# Shikimate kinase and a helical minibinder: worked problems

The target is shikimate kinase from *Mobiluncus mulieris*. The structures and binding effects described here are all computed, not measured, and may be mistaken.

Target sequence: MMASHLALVSLPGAHLVDLARLLGERSGWPVIEVHEAADLLKADLTQPGIWVLPSNILETPVANRVEEFQVEGGRLIFVSMTWEDSWKAATAGMAPHESGLPWRATYRQLARERMRCLRKLADSEVSGNGTLAEVADRIEAEFGGKPV

Starting binder, the first incumbent: VSELIRRLIRKVLQGIFNGNLEPVAREVFRELNDAGRSGVSAEEAEEFLRKIAWFAAQFAAARRRRRR

The two are predicted to dock like this:
């Protein structure tokens, strides 16, 4: 059974809303989608639920709001994915003729920097690999277990 | 690849990460237009603009279906 205050974050393309909906079904808690990082500045952080955060939560003042969520007892989970899978999701169906400019290499660099920072900010990291049910099981195991 | 184009690529991708690609694309177009001839080859500019147009189309389509 999930606690009432959970937030999910990842790189672009992680399909967190579907994961959050499954967790909401299992827990009975509402899903709260934060579509833009700025919306977090006005959000009621005490509202129970499964929060879905955008990936751009690392800069002030949004980062401060995320820390407030954590102080209020919320748990922030980084649902990990490879930078390659994130790139494929972000570029779905892109023609192979993009090779003249370093789009992919630059994306890798930014994604790896983002992942490093998300790992530092999040309370836990859970692999996003596998089916939604498998990922949800991992989150429930991590969130429902005793803190280490 | 010119230093201007590298910087603009980073800005566009950060716009994707931040979910605000449209205003970033406008800024990037302005910066590219201001750079003049000596900073960027026509081929570099064309490849860059084509990719931005593609990203903008994908981003707009995603926003119409849902927001996250």
């Amino acid at each position: 059974m999930m606690a009432s205050h959970l937030a999910l974050v990842s790189l672009p393309g992680a399909h967190l809303v579907d994961l959050a909906r499954l967790l909401g079904e299992r827990s009975g808690w509402p899903v709260i989608e934060v579509h833009e990082a700025a919306d977090l500045l006005k959000a009621d952080l005490t509202q129970p639920g499964i929060w879905v955060l955008p990936s751009n939560i690392l800069e002030t003042p949004v980062a401060n709001r995320v820390e407030e969520f954590q102080v209020e007892g919320g748990r922030l989970i980084f649902v990990s994915m490879t930078w390659e899978d994130s790139w494929k999701a972000a570029t779905a169906g892109m023609a192979p003729h993009e090779s003249g400019l370093p789009w992919r290499a630059t994306y890798r660099q930014l994604a790896r920097e983002r992942m490093r920072c998300l790992r530092k900010l999040a309370d836990s990291e859970v692999s996003g690999n596998g089916t939604l049910a498998e990922v949800a099981d991992r989150i429930e195991a991590e969130f429902g277990g005793k803190p280490v | 690849v010119s230093e201007l184009i590298r910087r603009l690529i980073r800005k566009v991708l950060q716009g994707i990460f931040n979910g605000n690609l449209e205003p970033v694309a406008r800024e990037v177009f302005r910066e590219l237009n201001d750079a003049g001839r000596s900073g960027v080859s026509a081929e570099e500019a064309e490849e860059f603009l084509r990719k931005i147009a593609w990203f903008a189309a994908q981003f707009a389509a995603a926003r119409r279906r849902r927001r996250r």

## 1. Positions 47 and 54

**Problem.** Helix 3 of the binder takes two substitutions: E to Y at position 47 and W to T at position 54. How does the variant compare with the starting design?

**Solution.** The variant is predicted to impair binding, so the starting design remains the incumbent. There, the binder's E47 rests against the target's L101, in a loop, while W54 covers the target's T91 and M94. The variant's own contacts cannot be modelled with confidence. One plausible reason is that threonine is much smaller than tryptophan and covers less of M94, but the two substitutions are not separated.

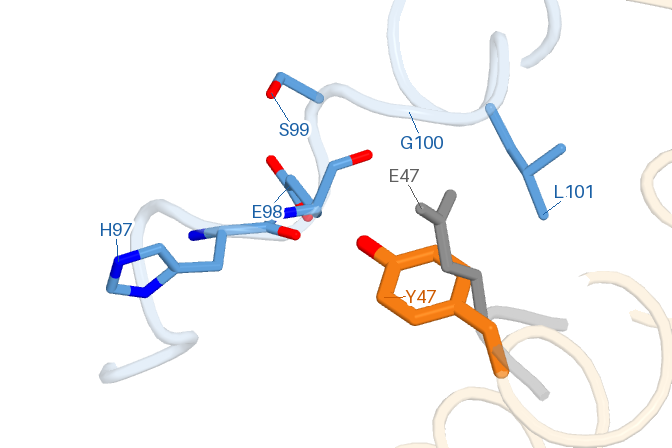
Close-up of E47Y laid onto the earlier design's pose, with the old side chain gray, the new one orange and the target's H97, E98, S99, G100 and L101 blue. Each close-up shows one of several predicted models, with close polar atoms joined by dashes; the text counts only contacts that most of the models share.

## 2. Positions 10 and 47

**Problem.** The next variant changes R to N at position 10, in helix 1, and E to W at position 47, in helix 3. What happens to binding?

**Solution.** It is predicted to impair binding by a wide margin, and the incumbent stays. In the incumbent, R10 lies against the target's L110 and forms a salt bridge with the target's E113, while E47 touches L101. No reliable placement emerges for either new side chain. Asparagine is uncharged, so it cannot replace the salt bridge; that may contribute, though tryptophan at 47 could matter as much.

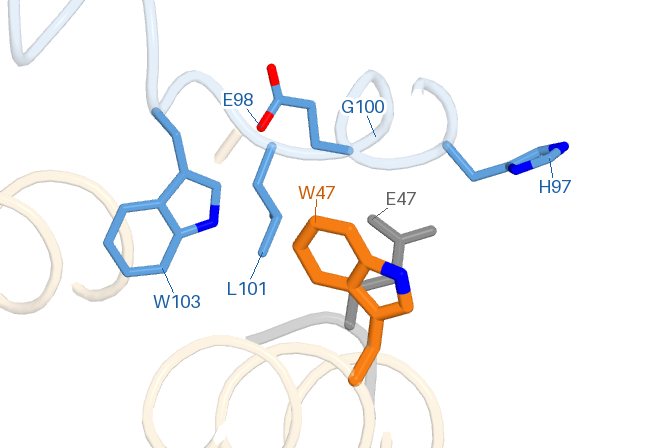
Close-up of E47W laid onto the earlier design's pose, with the target's H97, E98, G100, L101 and W103.

## 3. Positions 9, 17 and 50

**Problem.** Three substitutions arrive together: I to V at position 9 and F to R at position 17, both in helix 1, and R to D at position 50 in helix 3. Does the variant replace the incumbent?

**Solution.** No: it is predicted to impair binding severely. The incumbent's F17 sits among the target's P12, Y107, L110, A111 and R114, and its backbone hydrogen-bonds to S55. I9 meets P102, W103 and T106, while R50 only grazes H97. The variant's interface is too uncertain to read. A likely problem is that R17 brings positive charge close to the target's R114, but the other two changes may share the blame.

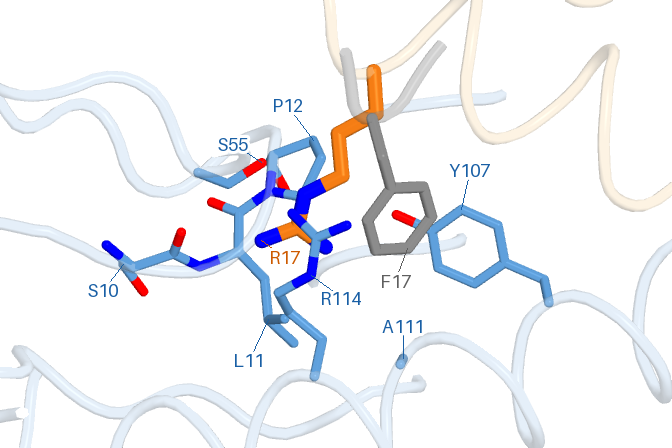
Close-up of F17R laid onto the earlier design's pose, with the target's S10, L11, P12, S55, Y107, A111 and R114.

## 4. Positions 10 and 17

**Problem.** Now R becomes Q at position 10 and F becomes N at position 17, both in helix 1. Does a pair of uncharged polar side chains serve here?

**Solution.** This variant, too, is predicted to impair binding greatly, leaving the incumbent in place. The glutamine gives up the charge that R10 uses to pair with the target's E113. The asparagine takes the place of a phenylalanine surrounded by P12, Y107, L110, A111 and R114. Its small polar side chain is probably a poor match for that largely nonpolar group, although the new contacts are not resolved and the two effects cannot be told apart.

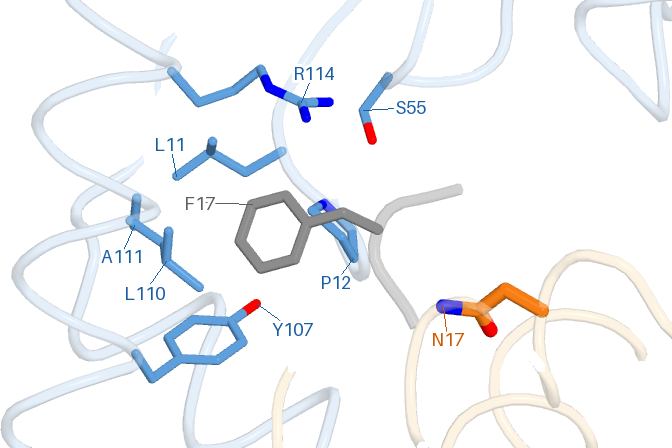
Close-up of F17N laid onto the earlier design's pose, with the target's L11, P12, S55, Y107, L110, A111 and R114.

## 5. Positions 17, 47 and 67

**Problem.** F to Y at position 17 adds only a hydroxyl group. It comes with E to L at position 47 and R to V at position 67, both in helix 3. What is the combined effect?

**Solution.** The variant is predicted to impair binding strongly, and the incumbent is kept. Before the change, F17 fills the site around the target's Y107 and L110, E47 touches L101, and R67 makes only slight contact with E36. Afterward, none of the three can be placed dependably. The added hydroxyl may be unwelcome beside nonpolar neighbors, but losing charge at 47 and 67 is an equally open explanation.

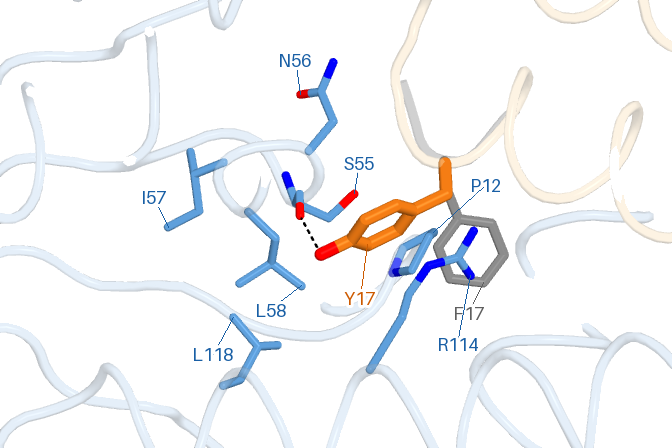
Close-up of F17Y, with the target's P12, S55, N56, I57, L58, R114 and L118.

## 6. Positions 10, 17 and 67

**Problem.** F to Y at position 17 returns with different partners: R to Y at position 10 in helix 1 and R to E at position 67 in helix 3. How does this variant fare?

**Solution.** It is predicted to impair binding, clearly though less drastically than the previous variant, and the incumbent holds. R10's salt bridge with the target's E113 is not available to a tyrosine. At position 67, glutamate puts negative charge near the target's E36, which would be expected to repel it. With no trustworthy contacts for the variant, the share of each substitution stays unknown.

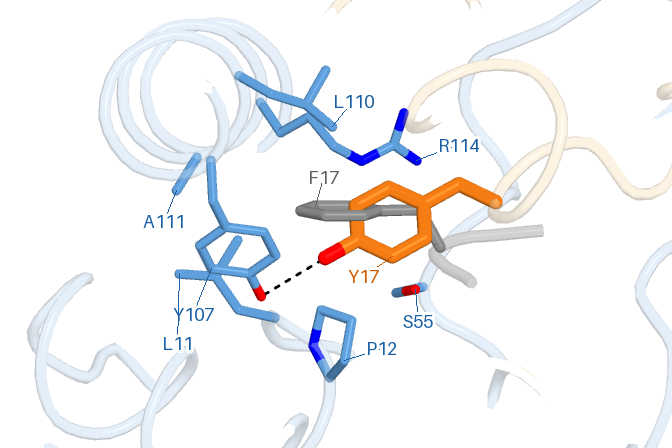
Close-up of F17Y, with the target's L11, P12, S55, Y107, L110, A111 and R114.

## 7. Positions 13 and 17

**Problem.** In helix 1, L shrinks to A at position 13 while F grows to W at position 17. Can one change make up for the other?

**Solution.** Apparently not, since the variant is predicted to impair binding by a large amount. The incumbent, which stays, has L13 against the target's W103, T106, Y107 and L110, next to the site F17 occupies. Alanine is too small to cover all that L13 covers, and tryptophan may be too bulky for the neighboring site. Either could account for the result, and the new arrangement is not modelled confidently.

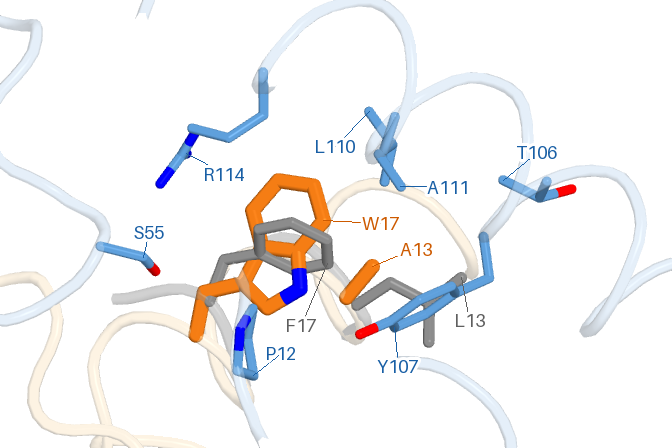
Close-up of F17W and L13A laid onto the earlier design's pose, with the target's P12, S55, T106, Y107, L110, A111 and R114.

## 8. Positions 17 and 68

**Problem.** F becomes E at position 17 in helix 1, and R becomes S at position 68, in the loop at the binder's end. Could a negative charge near the target's R114 help?

**Solution.** The variant is predicted to impair binding markedly, so nothing is carried forward. R68 has no steady contact with the target in the incumbent, which makes position 17 the likelier source of trouble, though not a proven one. Glutamate could in principle attract R114, but it is also charged and would sit beside P12, Y107, L110 and A111. Its actual contacts remain unclear.

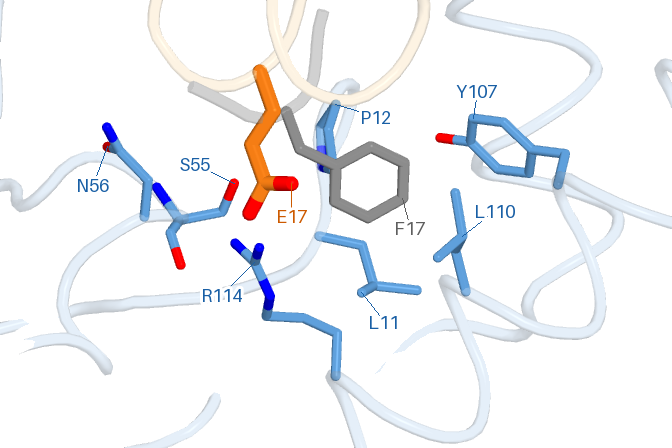
Close-up of F17E laid onto the earlier design's pose, with the target's L11, P12, S55, N56, Y107, L110 and R114.

## 9. Positions 48 and 55

**Problem.** Two phenylalanines in helix 3 are replaced: F to A at position 48 and F to I at position 55. Is aromatic bulk needed at these places?

**Solution.** Removing both is predicted to impair binding, and the incumbent survives. F48 and F55 both lie against the target's W103, and F55 also reaches M94. Alanine in particular offers far less surface to W103, which may explain the loss. The variant does not show whether one phenylalanine could be replaced alone, and its interface cannot be determined with confidence.

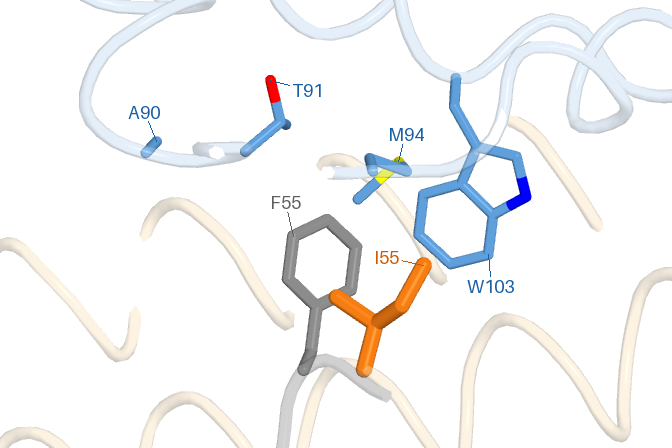
Close-up of F55I laid onto the earlier design's pose, with the target's A90, T91, M94 and W103.

## 10. Positions 17 and 62

**Problem.** F becomes L at position 17 in helix 1, and A becomes E at position 62 in helix 3. What does the smaller nonpolar side chain do?

**Solution.** The variant is predicted to improve binding greatly and becomes the incumbent, carrying both L17 and E62. L17 keeps its contacts with the target's P12, Y107, L110, A111 and R114, but loses the backbone hydrogen bond to S55. N18 gains a backbone-to-backbone hydrogen bond with N56, and F55 now meets W87, while L13 and Q14 let go of L110. Position 62 has no steady contact before or after. Leucine probably suits this site by being nonpolar yet compact, though E62 is not tested separately.

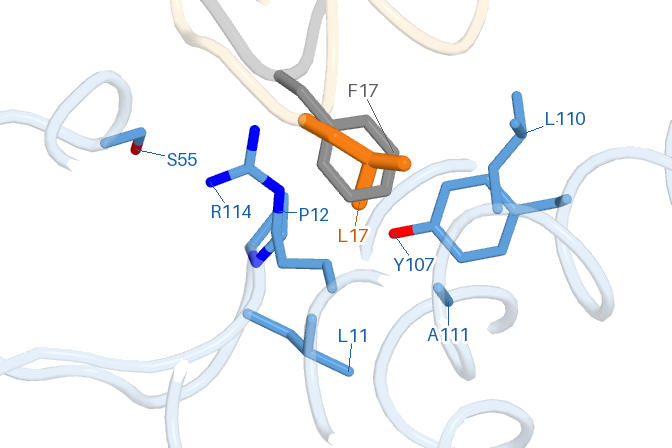
Close-up of F17L, with the target's L11, P12, S55, Y107, L110, A111 and R114.

## 11. Positions 26 and 51

**Problem.** R to A at position 26, in helix 2, joins K to M at position 51, in helix 3. Does the variant shift the balance?

**Solution.** Hardly: binding is predicted to be about the same, and the incumbent stays. Position 26 touches nothing steadily in either model. K51 contacts the target's M94 and W103, whereas M51 keeps only W103. L17 regains its backbone hydrogen bond to S55 but loses contact with R114, and N18 loses its bond with N56. These small gains and losses may roughly cancel.

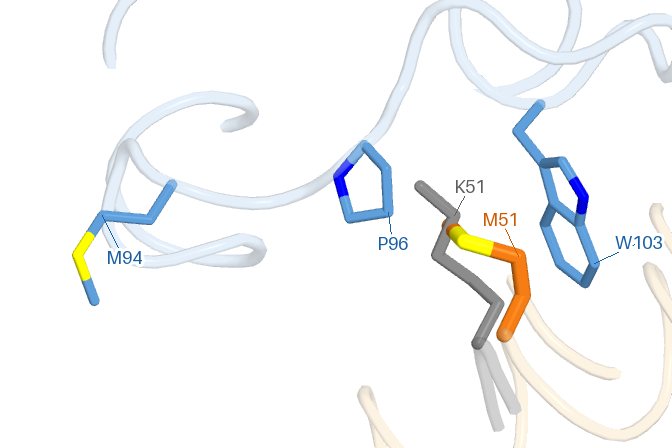
Close-up of K51M, with the target's M94, P96 and W103.

## 12. Positions 51 and 54

**Problem.** K to M at position 51 is tried again, this time with W to G at position 54, one helical turn or so along helix 3. What follows from removing the tryptophan's side chain?

**Solution.** The pair is predicted to improve binding, and both M51 and G54 are carried forward. M51 holds the target's M94 and W103. W54 had rested on G93 and M94, and G54 scarcely meets M94. Meanwhile the side chain of Q58 gains hydrogen bonds to the backbone of A89 and G93, and Q14 returns to L110. Perhaps the much smaller glycine leaves room for Q58. The previous variant suggests that M51 is not enough by itself, but G54 is never tried alone.

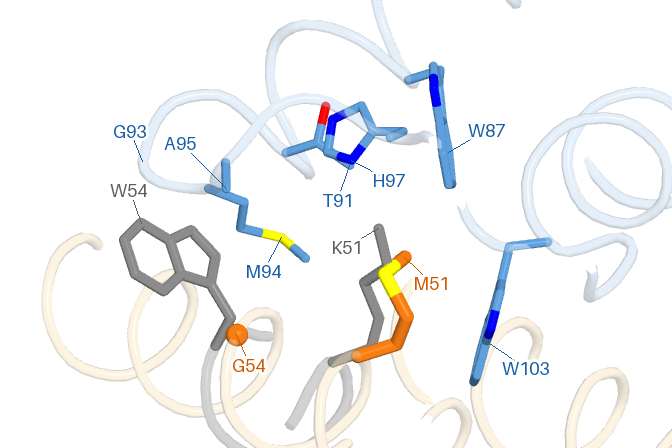
Close-up of K51M and W54G, with the target's W87, T91, G93, M94, A95, H97 and W103.

## 13. Positions 55, 60 and 66

**Problem.** Three substitutions fall in helix 3: F to L at position 55, A to R at position 60 and R to A at position 66. The last removes a salt bridge with the target's E33. What is the net effect?

**Solution.** The variant is predicted to improve binding despite that loss, so L55, R60 and A66 all join the incumbent. L55 keeps the target's W87, M94 and W103 but gives up T91. M51 now reaches W87, and Q58 adds A90 and A92, while Q14 loses L110. R60 makes no steady contact. The extra contacts of M51 and Q58 may outweigh the lost charge pair, but the contacts don't reveal which substitution is responsible.

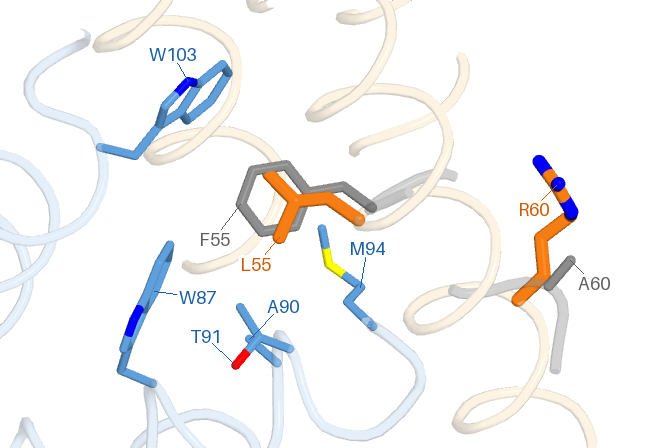
Close-up of F55L and A60R, with the target's W87, A90, T91, M94 and W103.

## 14. Positions 9 and 47

**Problem.** I becomes R at position 9 in helix 1, and E becomes D at position 47 in helix 3. Does binding tolerate both?

**Solution.** It seems to, as little change is predicted, and the incumbent stays. R9 keeps the target's P102 and W103 but loses T106. E47 had hydrogen-bonded to S99 and to the backbone of G100 while touching L101; the shorter D47 only rests on S99. V1 and I5 also lose their contacts, and M51 gains G100. More is lost than gained, so the contacts don't explain why binding holds steady.

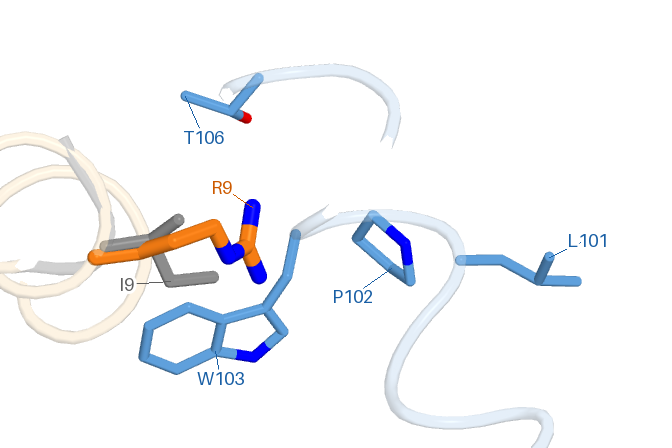
Close-up of I9R, with the target's L101, P102, W103 and T106.

## 15. Positions 5, 9 and 28

**Problem.** I to R at position 9 reappears with I to L at position 5, also in helix 1, and V to A at position 28 in helix 2. Is the result different?

**Solution.** Again binding is predicted to stay about level, and the incumbent is unchanged. L5 loses I5's contact with the target's L101. R9 retains P102 and W103 and this time hydrogen-bonds to T106, while L13 picks up W87. Against that, V1 leaves L101 and P102, and E47 loses its bond to S99. Position 28 is away from the target throughout. Arginine's polar end may partly offset the lost nonpolar contact.

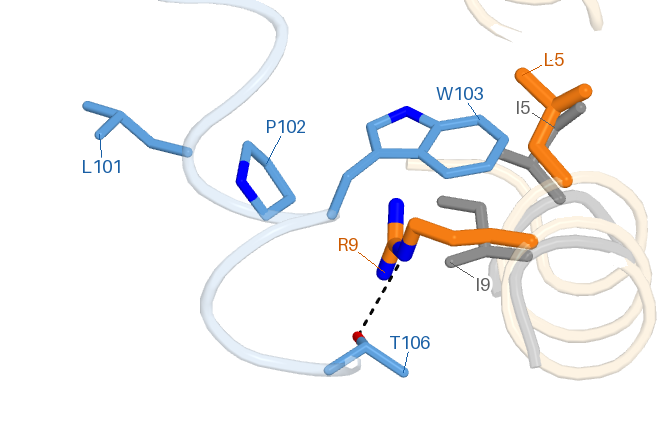
Close-up of I9R and I5L, with the target's L101, P102, W103 and T106.

## 16. Positions 1, 14 and 68

**Problem.** V becomes D at position 1 and R becomes Q at position 68, each in a loop at one end of the binder, and Q becomes L at position 14 in helix 1. Where does this leave binding?

**Solution.** Roughly where it was, by prediction, so the incumbent is retained. D1 barely meets the target's L101 and P102, which V1 had covered, and Q68 loses the backbone hydrogen bond to R21. L14, being nonpolar, settles more firmly on L110. Elsewhere, I9 gains L101, L13 gains W87 and L17 gains its bond to S55, while R10 loses Q109, L17 loses R114 and L55 loses W87. Gains and losses may balance.

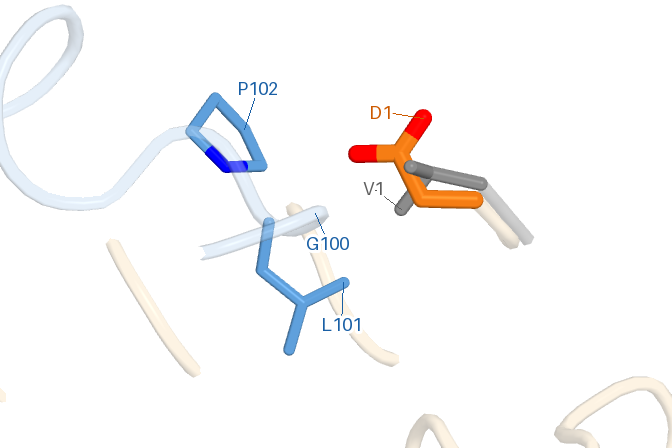
Close-up of V1D, with the target's G100, L101 and P102.

## The final design

The last incumbent is the best design overall, and is predicted to bind far better than the starting one. It carries L17, M51, G54, L55, R60, E62 and A66.

Final binder: VSELIRRLIRKVLQGILNGNLEPVAREVFRELNDAGRSGVSAEEAEEFLRMIAGLAAQFRAERRRARR

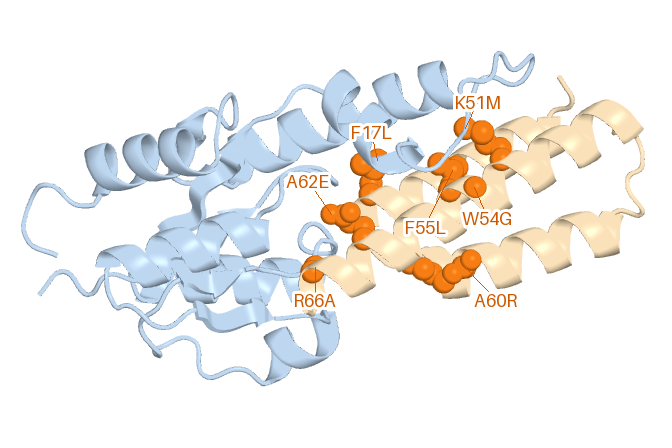
The whole final complex, with the target pale blue, the binder pale orange and the side chains that differ from the start as orange spheres.

## What this target wants from a binder

The predictions favor a nonpolar core on helix 1. Position 17 is the clearest case: it wants a compact nonpolar side chain, with leucine favored over the original phenylalanine. Every variant with arginine, asparagine, glutamate, tyrosine or tryptophan there does worse, though always alongside other substitutions. Leucine at 13 lies against W103, T106 and Y107, and is best kept, since alanine appears only in a losing pair. Position 9 is more forgiving: isoleucine fits, and arginine is twice tolerated.

On helix 3, nonpolar side chains at 48, 51 and 55 gather around W103, with M94 and W87 close to the last two. Phenylalanine, methionine and leucine serve in the final design. Glycine at 54 accompanies a predicted gain, and glutamine at 58 is worth keeping for its bonds to the backbone of A89 and G93.

Charge belongs at the edges. An acidic side chain at 47 can reach S99, while tyrosine, tryptophan and leucine there all appear in losing variants. Arginines at 63, 65 and 67 pair with the target's E36 and D18. Arginine at 10 also looks worth keeping, although its replacements are never tested alone. Above all, the predictions advise against polar, charged or oversized side chains at position 17, and against assuming that every lost salt bridge is costly.